# Shaping a minibinder for a Chitinophaga DUF2185 protein

The target, a DUF2185 domain-containing protein from Chitinophaga: MNKQFPDKLTTVVIVTKWVMHKYEPILYVFHHEEDGMWEFTGKTQGIEDEDYNIIGLGEAISLEPDLLDIADLPPGYRAIRRTARGPWQISRLPGEDMHQR

The starting design, a minibinder of 93 residues: QKSFRRKFSIRAFARLLNRLLRYIYERNPDPPFDFDVFAEFFKGITSYFNPNDPDFREKLTEGLRKLAEKFAKLLEKDPELAELFLELFRLLQ

Predicted structure:
Amino acid sequence: MNKQFPDKLTTVVIVTKWVMHKYEPILYVFHHEEDGMWEFTGKTQGIEDEDYNIIGLGEAISLEPDLLDIADLPPGYRAIRRTARGPWQISRLPGEDMHQR
Amino acid sequence: QKSFRRKFSIRAFARLLNRLLRYIYERNPDPPFDFDVFAEFFKGITSYFNPNDPDFREKLTEGLRKLAEKFAKLLEKDPELAELFLELFRLLQ
């Protein structure tokens, strides 16, 4: 059986507009410890607040079924891959008060 | 925030939506009819989700009202759920 997210499929998650509109594959996954928020971004760096969008977790999985491979990613962790369909590299986030460039 | 003009925060709105959804699921464990309604709400949001669009708050408010109507029976029975919806509306003001 594939992994399942412990969160409900209607859970609100944050994506970038390029991910939501399918211009970029999801390459970065963040499971934030402070609030349990999931964040999914692609190759574009320097994300500003207006570049984010809200979707349901189920919609995110439909955009990228490979998210199921890291559905058990704990809060406070990130998963990064170089390319679509590539292996996820999991590491701990530095902390909620650290800013990602 | 520090300025008179409150800037819309996607993260604050998303967090409050997650609290609302968790609350709804705890009381209504049957997905996913709520997911379909919620997906339609989010599609409306993403079509208008531009903080520089002068109408985006009104469009989000309308979507949230439609969502609240879908949960009207629960809202009548649950003042805490109603308060979560009111908090969402306040973020859009």
């Amino acid at each position: 059986m594939n992994k399942q997210f412990p969160d409900k499929l209607t859970t609100v998650v944050i994506v970038t507009k390029w991910v939501m509109h399918k211009y970029e594959p999801i390459l970065y996954v963040f499971h934030h410890e402070e609030d349990g928020m999931w964040e999914f971004t692609g190759k574009t760096q320097g994300i500003e607040d207006e570049d984010y969008n809200i979707i349901g977790l189920g919609e995110a999985i439909s955009l990228e079924p490979d998210l199921l491979d890291i559905a058990d990613l704990p809060p406070g962790y990130r998963a990064i891959r170089r390319t679509a369909r590539g292996p996820w590299q999991i590491s701990r986030l530095p902390g909620e008060d650290m800013h990602q460039r | 925030q520090k300025s008179f003009r409150r800037k819309f925060s996607i993260r604050a709105f998303a967090r409050l939506l997650n609290r609302l959804l968790r609350y709804i699921y705890e009381r209504n464990p049957d997905p996913p009819f709520d997911f379909d309604v919620f997906a339609e709400f989010f599609k409306g949001i993403t079509s208008y989700f531009n903080p520089n669009d002068p109408d985006f708050r009104e469009k989000l408010t309308e979507g949230l009202r439609k969502l609240a109507e879908k949960f009207a029976k629960l809202l009548e029975k649950d003042p805490e759920l109603a308060e979560l919806f009111l908090e969402l509306f306040r973020l859009l003001q």

The site centres on hydrophobic residues in the target's strands: V12, I14, M37, Y52 and I54. Around them lie polar target residues, including K8, T10, N53 and the acidic D35 and D49. The binder starts with helix 1 laid across this surface, supported by its own F42 in helix 2 and F49 in a loop.

All structures here are generated by a model, and the effects on binding are predicted from those interfaces, not measured. Each trial mutates the current lead, meaning the best design so far, and is compared with it.

## Helix 2 and the rim of the site

Trial 1 makes T46S, and the modelled interface improves. The binder's threonine in helix 2 only grazes target I54, whereas serine rests against target M20. Binder I45 now meets target I54 and binder I10 reaches target D49, while binder A14 leaves target I14. Removing a methyl group while keeping the hydroxyl may let the helices settle differently. This design becomes the current lead.

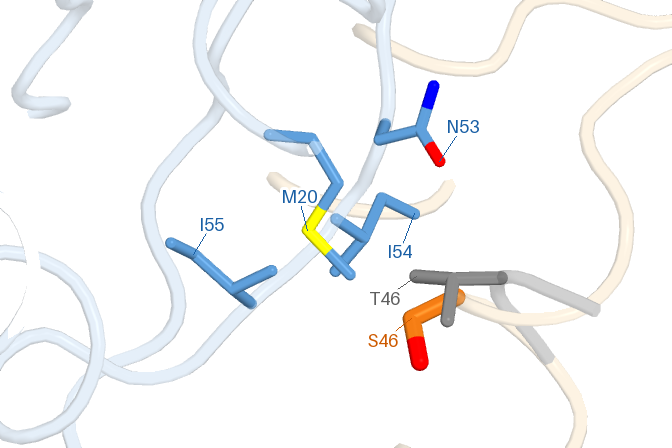
T46S beside target M20, N53, I54 and I55, with the old side chain in gray, the new one in orange and target residues in blue. Each close-up shows one of several predicted models, with close polar atoms joined by dashes; only those that persist from model to model count as bonds in the text.

Trial 2 combines R15Y and F42Y, leaving the modelled interface about as it was. Binder Y15 still lies against target D35 but lacks arginine's salt bridges to E34 and D35. Binder Y42 keeps the contact with target V12 and adds T10 and G56. Gains and losses may cancel, or both may matter little. Neither mutation is kept.

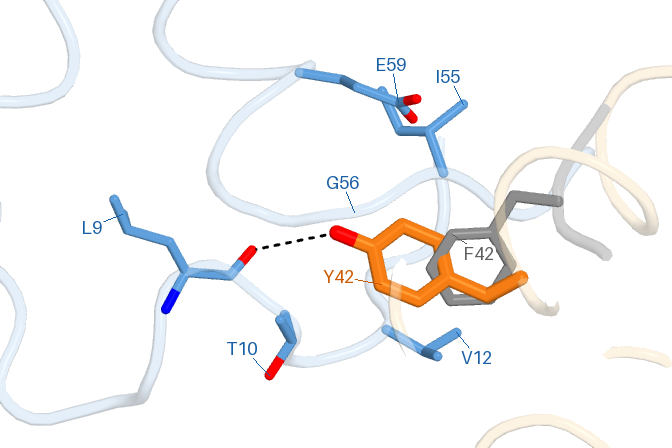
F42Y with target L9, T10, V12, I55, G56 and E59.

Trial 3 tests F8L, and the modelled interface is essentially unchanged. Either side chain at this loop position merely brushes target D49, which suggests a peripheral role. Elsewhere, binder Y25 loses a hydrogen bond to target T10 at no evident cost. The current lead retains F8.

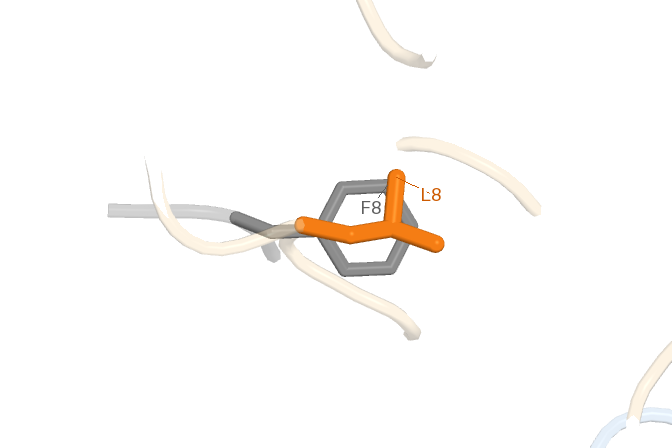
F8L, with no target residue near enough to be drawn.

## Helix 1 across the strands

With R11V and A14I in trial 4, the modelled interface deteriorates sharply. In the current lead, binder R11 lies along target I14 and Y52, and binder A14 sits against target I54. The mutant cannot be placed reliably, so its contacts are unknown. Valine lacks arginine's reach and charge, and isoleucine may crowd a space suited to alanine, but the pair does not separate these effects. Both are discarded.

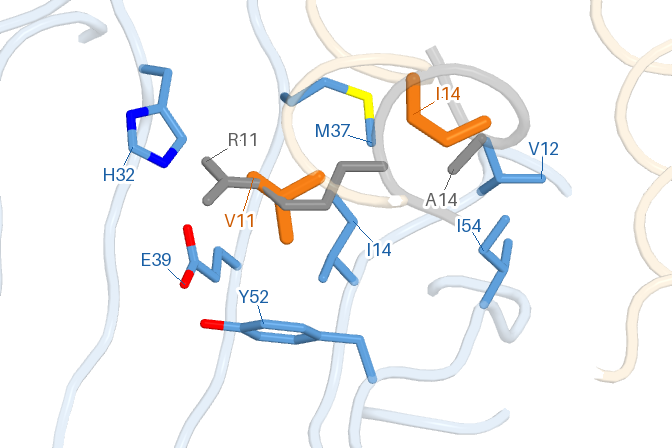
R11V and A14I among target V12, I14, H32, M37, Y52 and I54.

Trial 5 pairs I10V with R15V, and the modelled interface improves. Binder I10 touches target D49, Y52 and I54, with a backbone hydrogen bond to D49; the smaller valine rests on Y52 and N53. At binder position 15, valine gives up the salt bridges to target E34 and D35, stays against D35 and adds M37. Those salt bridges are thus dispensable in this combination. Compact side chains may seat the helix better, though neither mutation can be credited alone. Both enter the current lead.

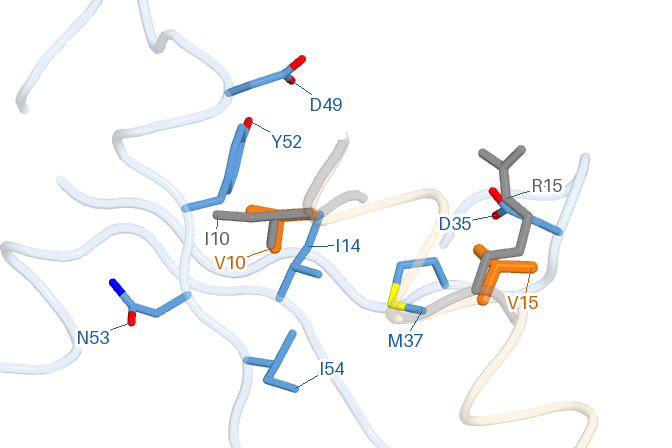
I10V and R15V with target D35, M37, D49, Y52, N53 and I54.

Trial 6 introduces R11L and N18S, and the modelled interface deteriorates severely. Before mutation, binder R11 contacts target I14 and H32 and forms a salt bridge with D35. Binder N18 rests on target V12 and hydrogen-bonds to its backbone. No dependable arrangement emerges for the mutant. Leucine cannot form the salt bridge and serine may be too short for the hydrogen bond, so either could contribute. Neither is carried forward.

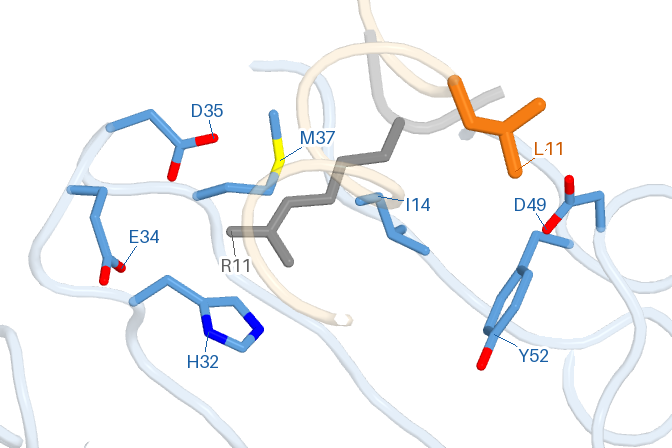
R11L near target I14, H32, E34, D35 and M37.

For V10L in trial 7, the modelled interface holds roughly steady. Leucine keeps valine's contacts with target Y52 and N53 and extends to I54. Binder K7 gains a salt bridge to target D49, but binder A14 loses target M37 and binder F49 loses target I54. The extra carbon seems to redistribute packing without a net benefit, and V10 stays.

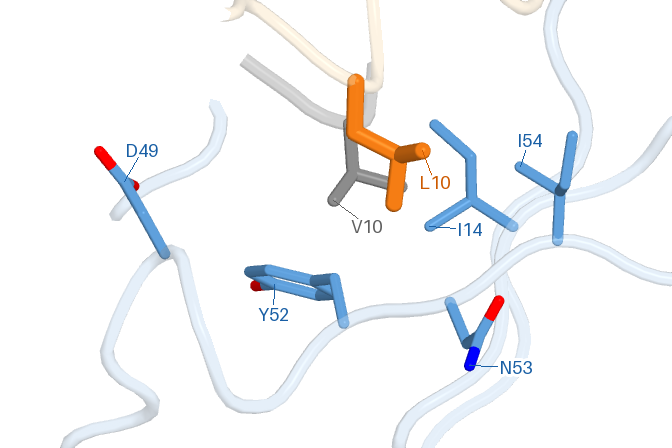
V10L with target I14, D49, Y52, N53 and I54.

Trial 8 makes R11T alone, and the modelled interface deteriorates greatly. Threonine still touches target I14, which binder A14 now meets too, but the contact with target H32 and the salt bridge to D35 disappear. Arginine probably suits this spot because its long aliphatic stem covers hydrophobic surface while its charged tip reaches a carboxylate. Losing it could also account for trials 4 and 6. The current lead keeps R11.

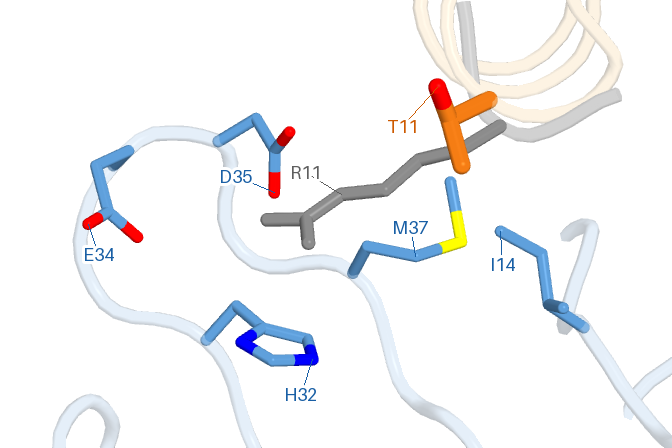
R11T beside target I14, H32, E34, D35 and M37.

## The supporting loop and helix 2

In trial 9, P51A makes the modelled interface deteriorate. The binder's loop proline leans on target N53, while alanine finds no lasting contact. Proline's ring both offers packing surface and restricts the backbone, and either property may help hold the loop against the target. P51 is retained.

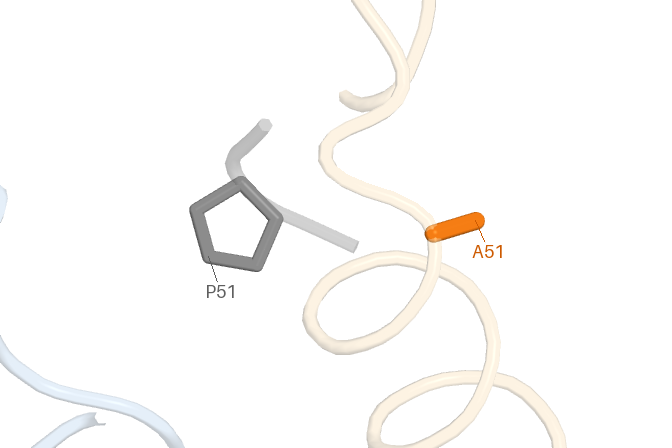
P51A, with the old binder laid onto the new pose and no target residue close enough to be drawn.

Trial 10 brings F42L, and the modelled interface improves. Phenylalanine spans target V12, I55 and G56, whereas leucine touches only V12. Across the interface, binder V10 gains contact with target D49. A smaller hydrophobic side chain may let the whole binder sit more comfortably, even though it covers less locally. L42 joins the current lead.

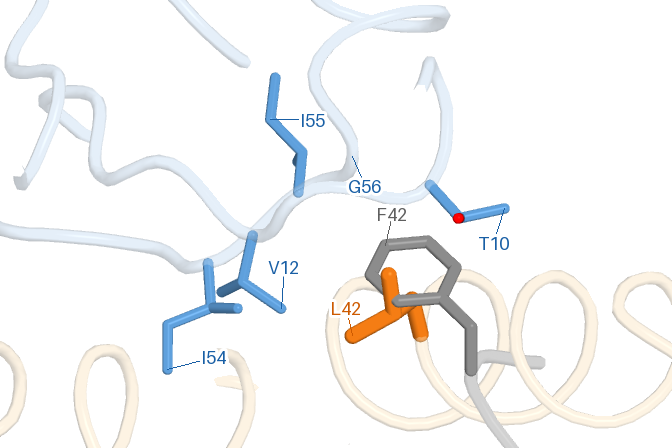
F42L with target T10, V12, I54, I55 and G56.

## The contact face of helix 1

Trial 11 combines V10H and V15L; the modelled interface deteriorates steeply. In the current lead, binder V10 nestles against target D49, Y52 and I54 and makes a backbone hydrogen bond to D49, while binder V15 meets target D35 and M37. The mutant's placement is too uncertain to read contacts from. Both replacements are larger, and histidine is also more polar, so poor fit at either position is plausible. Both valines stay.

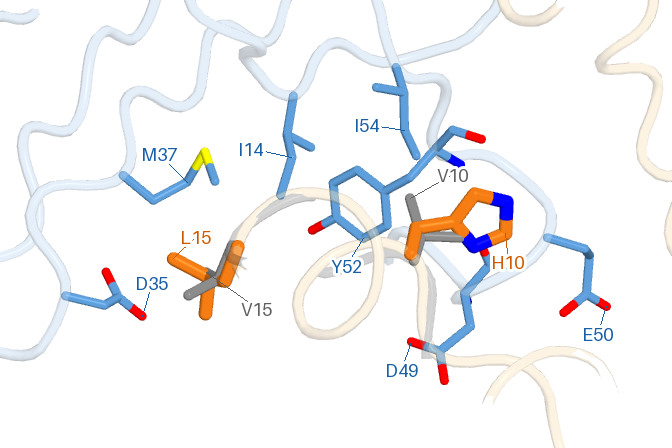
V10H and V15L among target D35, M37, D49, Y52 and I54.

With N18K in trial 12, the modelled interface deteriorates sharply. Lysine still touches target V12, but its hydrogen bond goes to the backbone of G36 instead of V12. The binder shifts, and its A14, L42 and N52 lose target M37, V12 and E50, respectively. Asparagine's short amide appears to hold the helix in register, which a long, flexible lysine may be unable to do. The mutation is dropped.

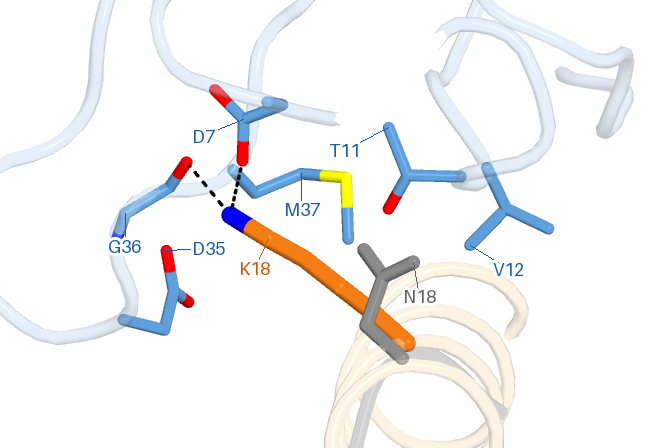
N18K near target T11, V12, D35, G36 and M37.

Trial 13 tests V10E, and the modelled interface deteriorates by a wide margin. Glutamate retains target I54 but loses Y52 and D49, including the backbone hydrogen bond. Other contacts rearrange, and a new hydrogen bond from binder S46 to target E59 does not make up the loss. The likely problem is a negative charge placed on hydrophobic surface beside the target's acidic D49. V10 remains.

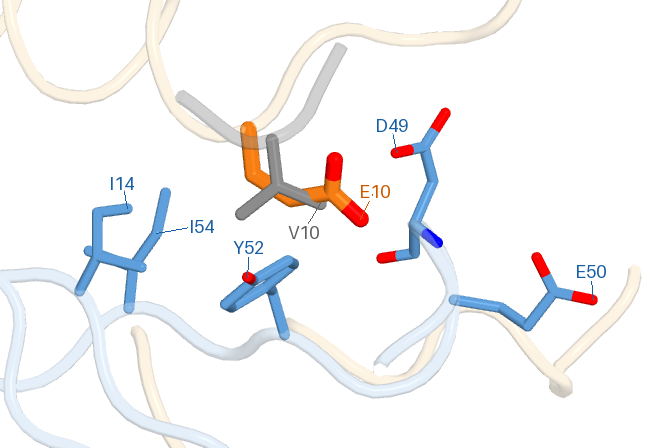
V10E with target I14, D49, E50, Y52 and I54.

Trial 14 makes A14S, and the modelled interface deteriorates severely. Alanine sits against target M37 and I54; serine touches target I14 and M37. Binder V10 gains target I14 but loses its hold on D49, and binder V15 leaves target M37. A hydroxyl is costly to bury without a hydrogen-bond partner, which may explain why so small an addition disturbs its neighbours along the helix. The current lead keeps alanine.

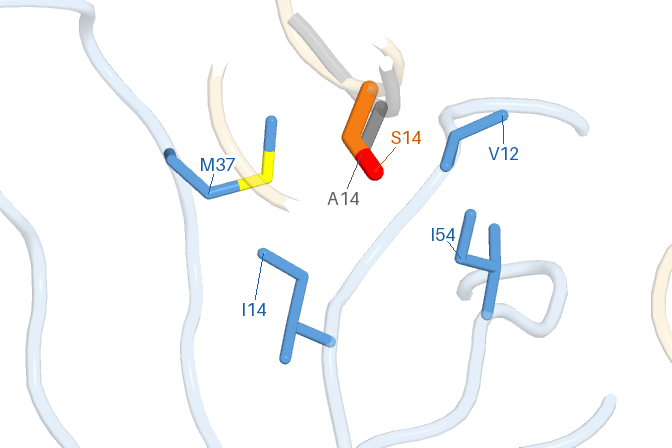
A14S surrounded by target V12, I14, M37 and I54.

## Along helix 2 and into the loop

Under S46D in trial 15, the modelled interface deteriorates. Serine only skims target M20, N53, I54 and I55, and aspartate does much the same, without N53. Farther away, binder V10 loses packing against target D49 and binder N52 leaves target E50. The local contacts explain little, though a carboxylate may be unwelcome beside these mostly nonpolar residues. S46 is retained.

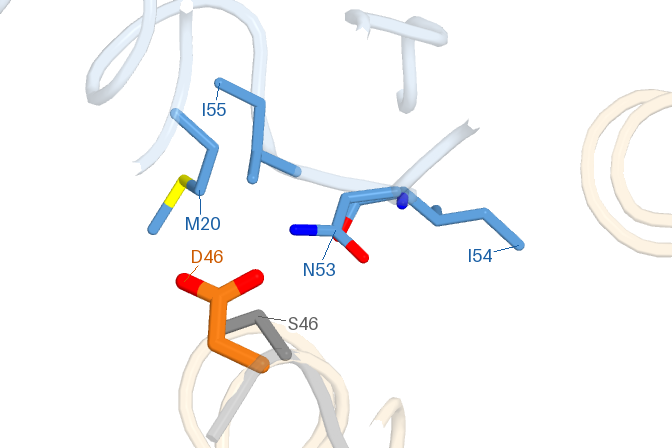
S46D beside target M20, N53, I54 and I55.

Trial 16 introduces F38I, and the modelled interface improves. Phenylalanine has no persistent target contact, but isoleucine rests on target T10. Binder L42 moves from target V12 to T10, and binder Y25 switches its hydrogen bond from target K8 to T10. Binder R11 also gains a backbone hydrogen bond to target D49, while binder N52 loses target E50. The smaller, branched side chain seems to help the binder gather around T10. I38 passes into the current lead.

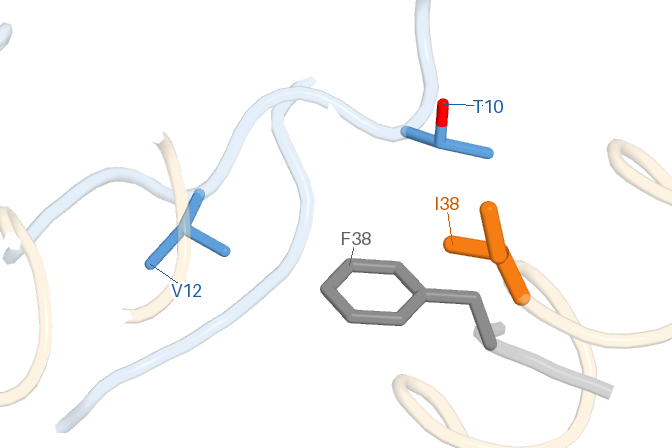
F38I with target T10 and V12.

In trial 17, F49R causes the modelled interface to deteriorate greatly. The binder's phenylalanine covers target N53 and I54, whereas arginine makes only glancing contact with H21 and N53. Binder A14 also loses target M37. A charged, flexible side chain is probably a poor substitute for a ring over hydrophobic I54. The mutation is not kept.

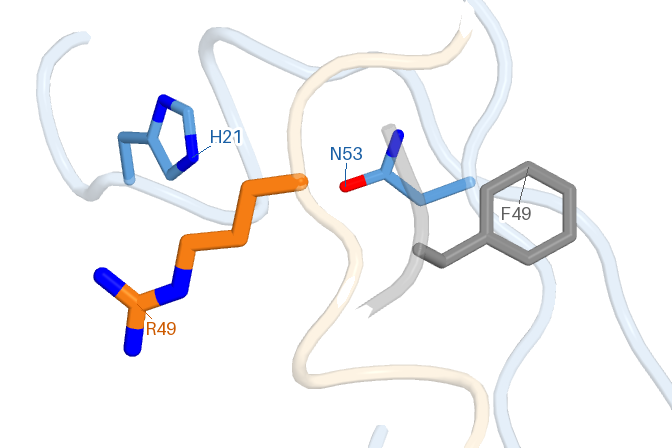
F49R near target H21 and N53, with the old binder laid onto the new pose.

Trial 18 pairs V15I with F49I, and the modelled interface deteriorates. Binder I15 still touches target D35, and binder I49 keeps target N53 and I54 while adding a backbone hydrogen bond to N53. Binder V10 and S46 also gain contacts with N53. However, V10's packing and R11's backbone hydrogen bond with target D49 are lost, as is S46's hydrogen bond to target E59. The trade toward N53 appears unfavorable, but it cannot be assigned to either mutation. Both are discarded.

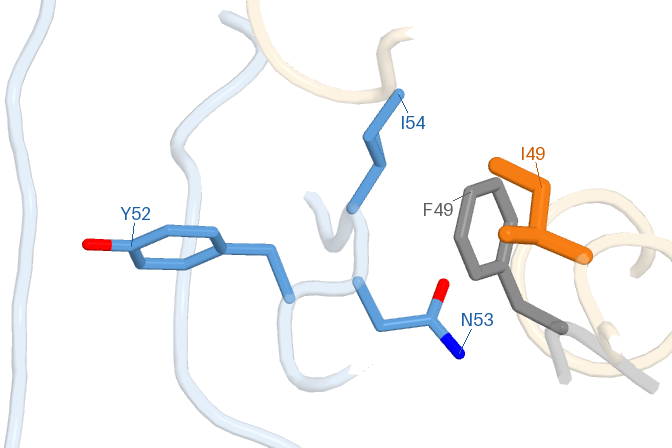
F49I with target Y52, N53 and I54.

## The interface as a whole

The best design is the lead from trial 16, carrying I10V, R15V, F38I, F42L and T46S. Its modelled interface is far better than the starting one and is predicted with confidence.

Its sequence: QKSFRRKFSVRAFAVLLNRLLRYIYERNPDPPFDFDVIAEFLKGISSYFNPNDPDFREKLTEGLRKLAEKFAKLLEKDPELAELFLELFRLLQ

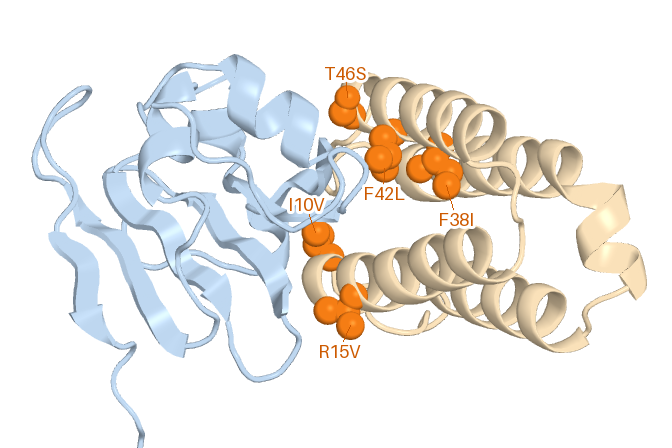
The whole final complex, with the target in pale blue, the binder in pale orange and side chains that differ from the start as orange spheres.

The predictions favor a closely fitted helix 1. Binder position 10 suits an aliphatic residue against target Y52 and I54, with valine and leucine about equal. Position 11 favors arginine, reaching across target I14 to D35. Position 14 favors small, nonpolar alanine against target M37 and I54, and position 18 favors asparagine, bonded to the backbone of target V12. Valine serves at position 15, although that position is never varied alone.

In helix 2, the predictions favor less bulk: isoleucine at 38 and leucine at 42 beside target T10, and serine at 46 near target I55 and E59. In the binder's loop, they favor F49 over target N53 and I54, with proline at 51.

The changes predicted to weaken binding most clearly are shortening R11 to threonine, lengthening N18 to lysine, adding a hydroxyl at 14, placing an acid at 10 or 46, putting arginine at 49 and trading P51 for alanine. Extra contacts alone are a poor guide here, since the modelled gains come with smaller side chains around a preserved set of anchors.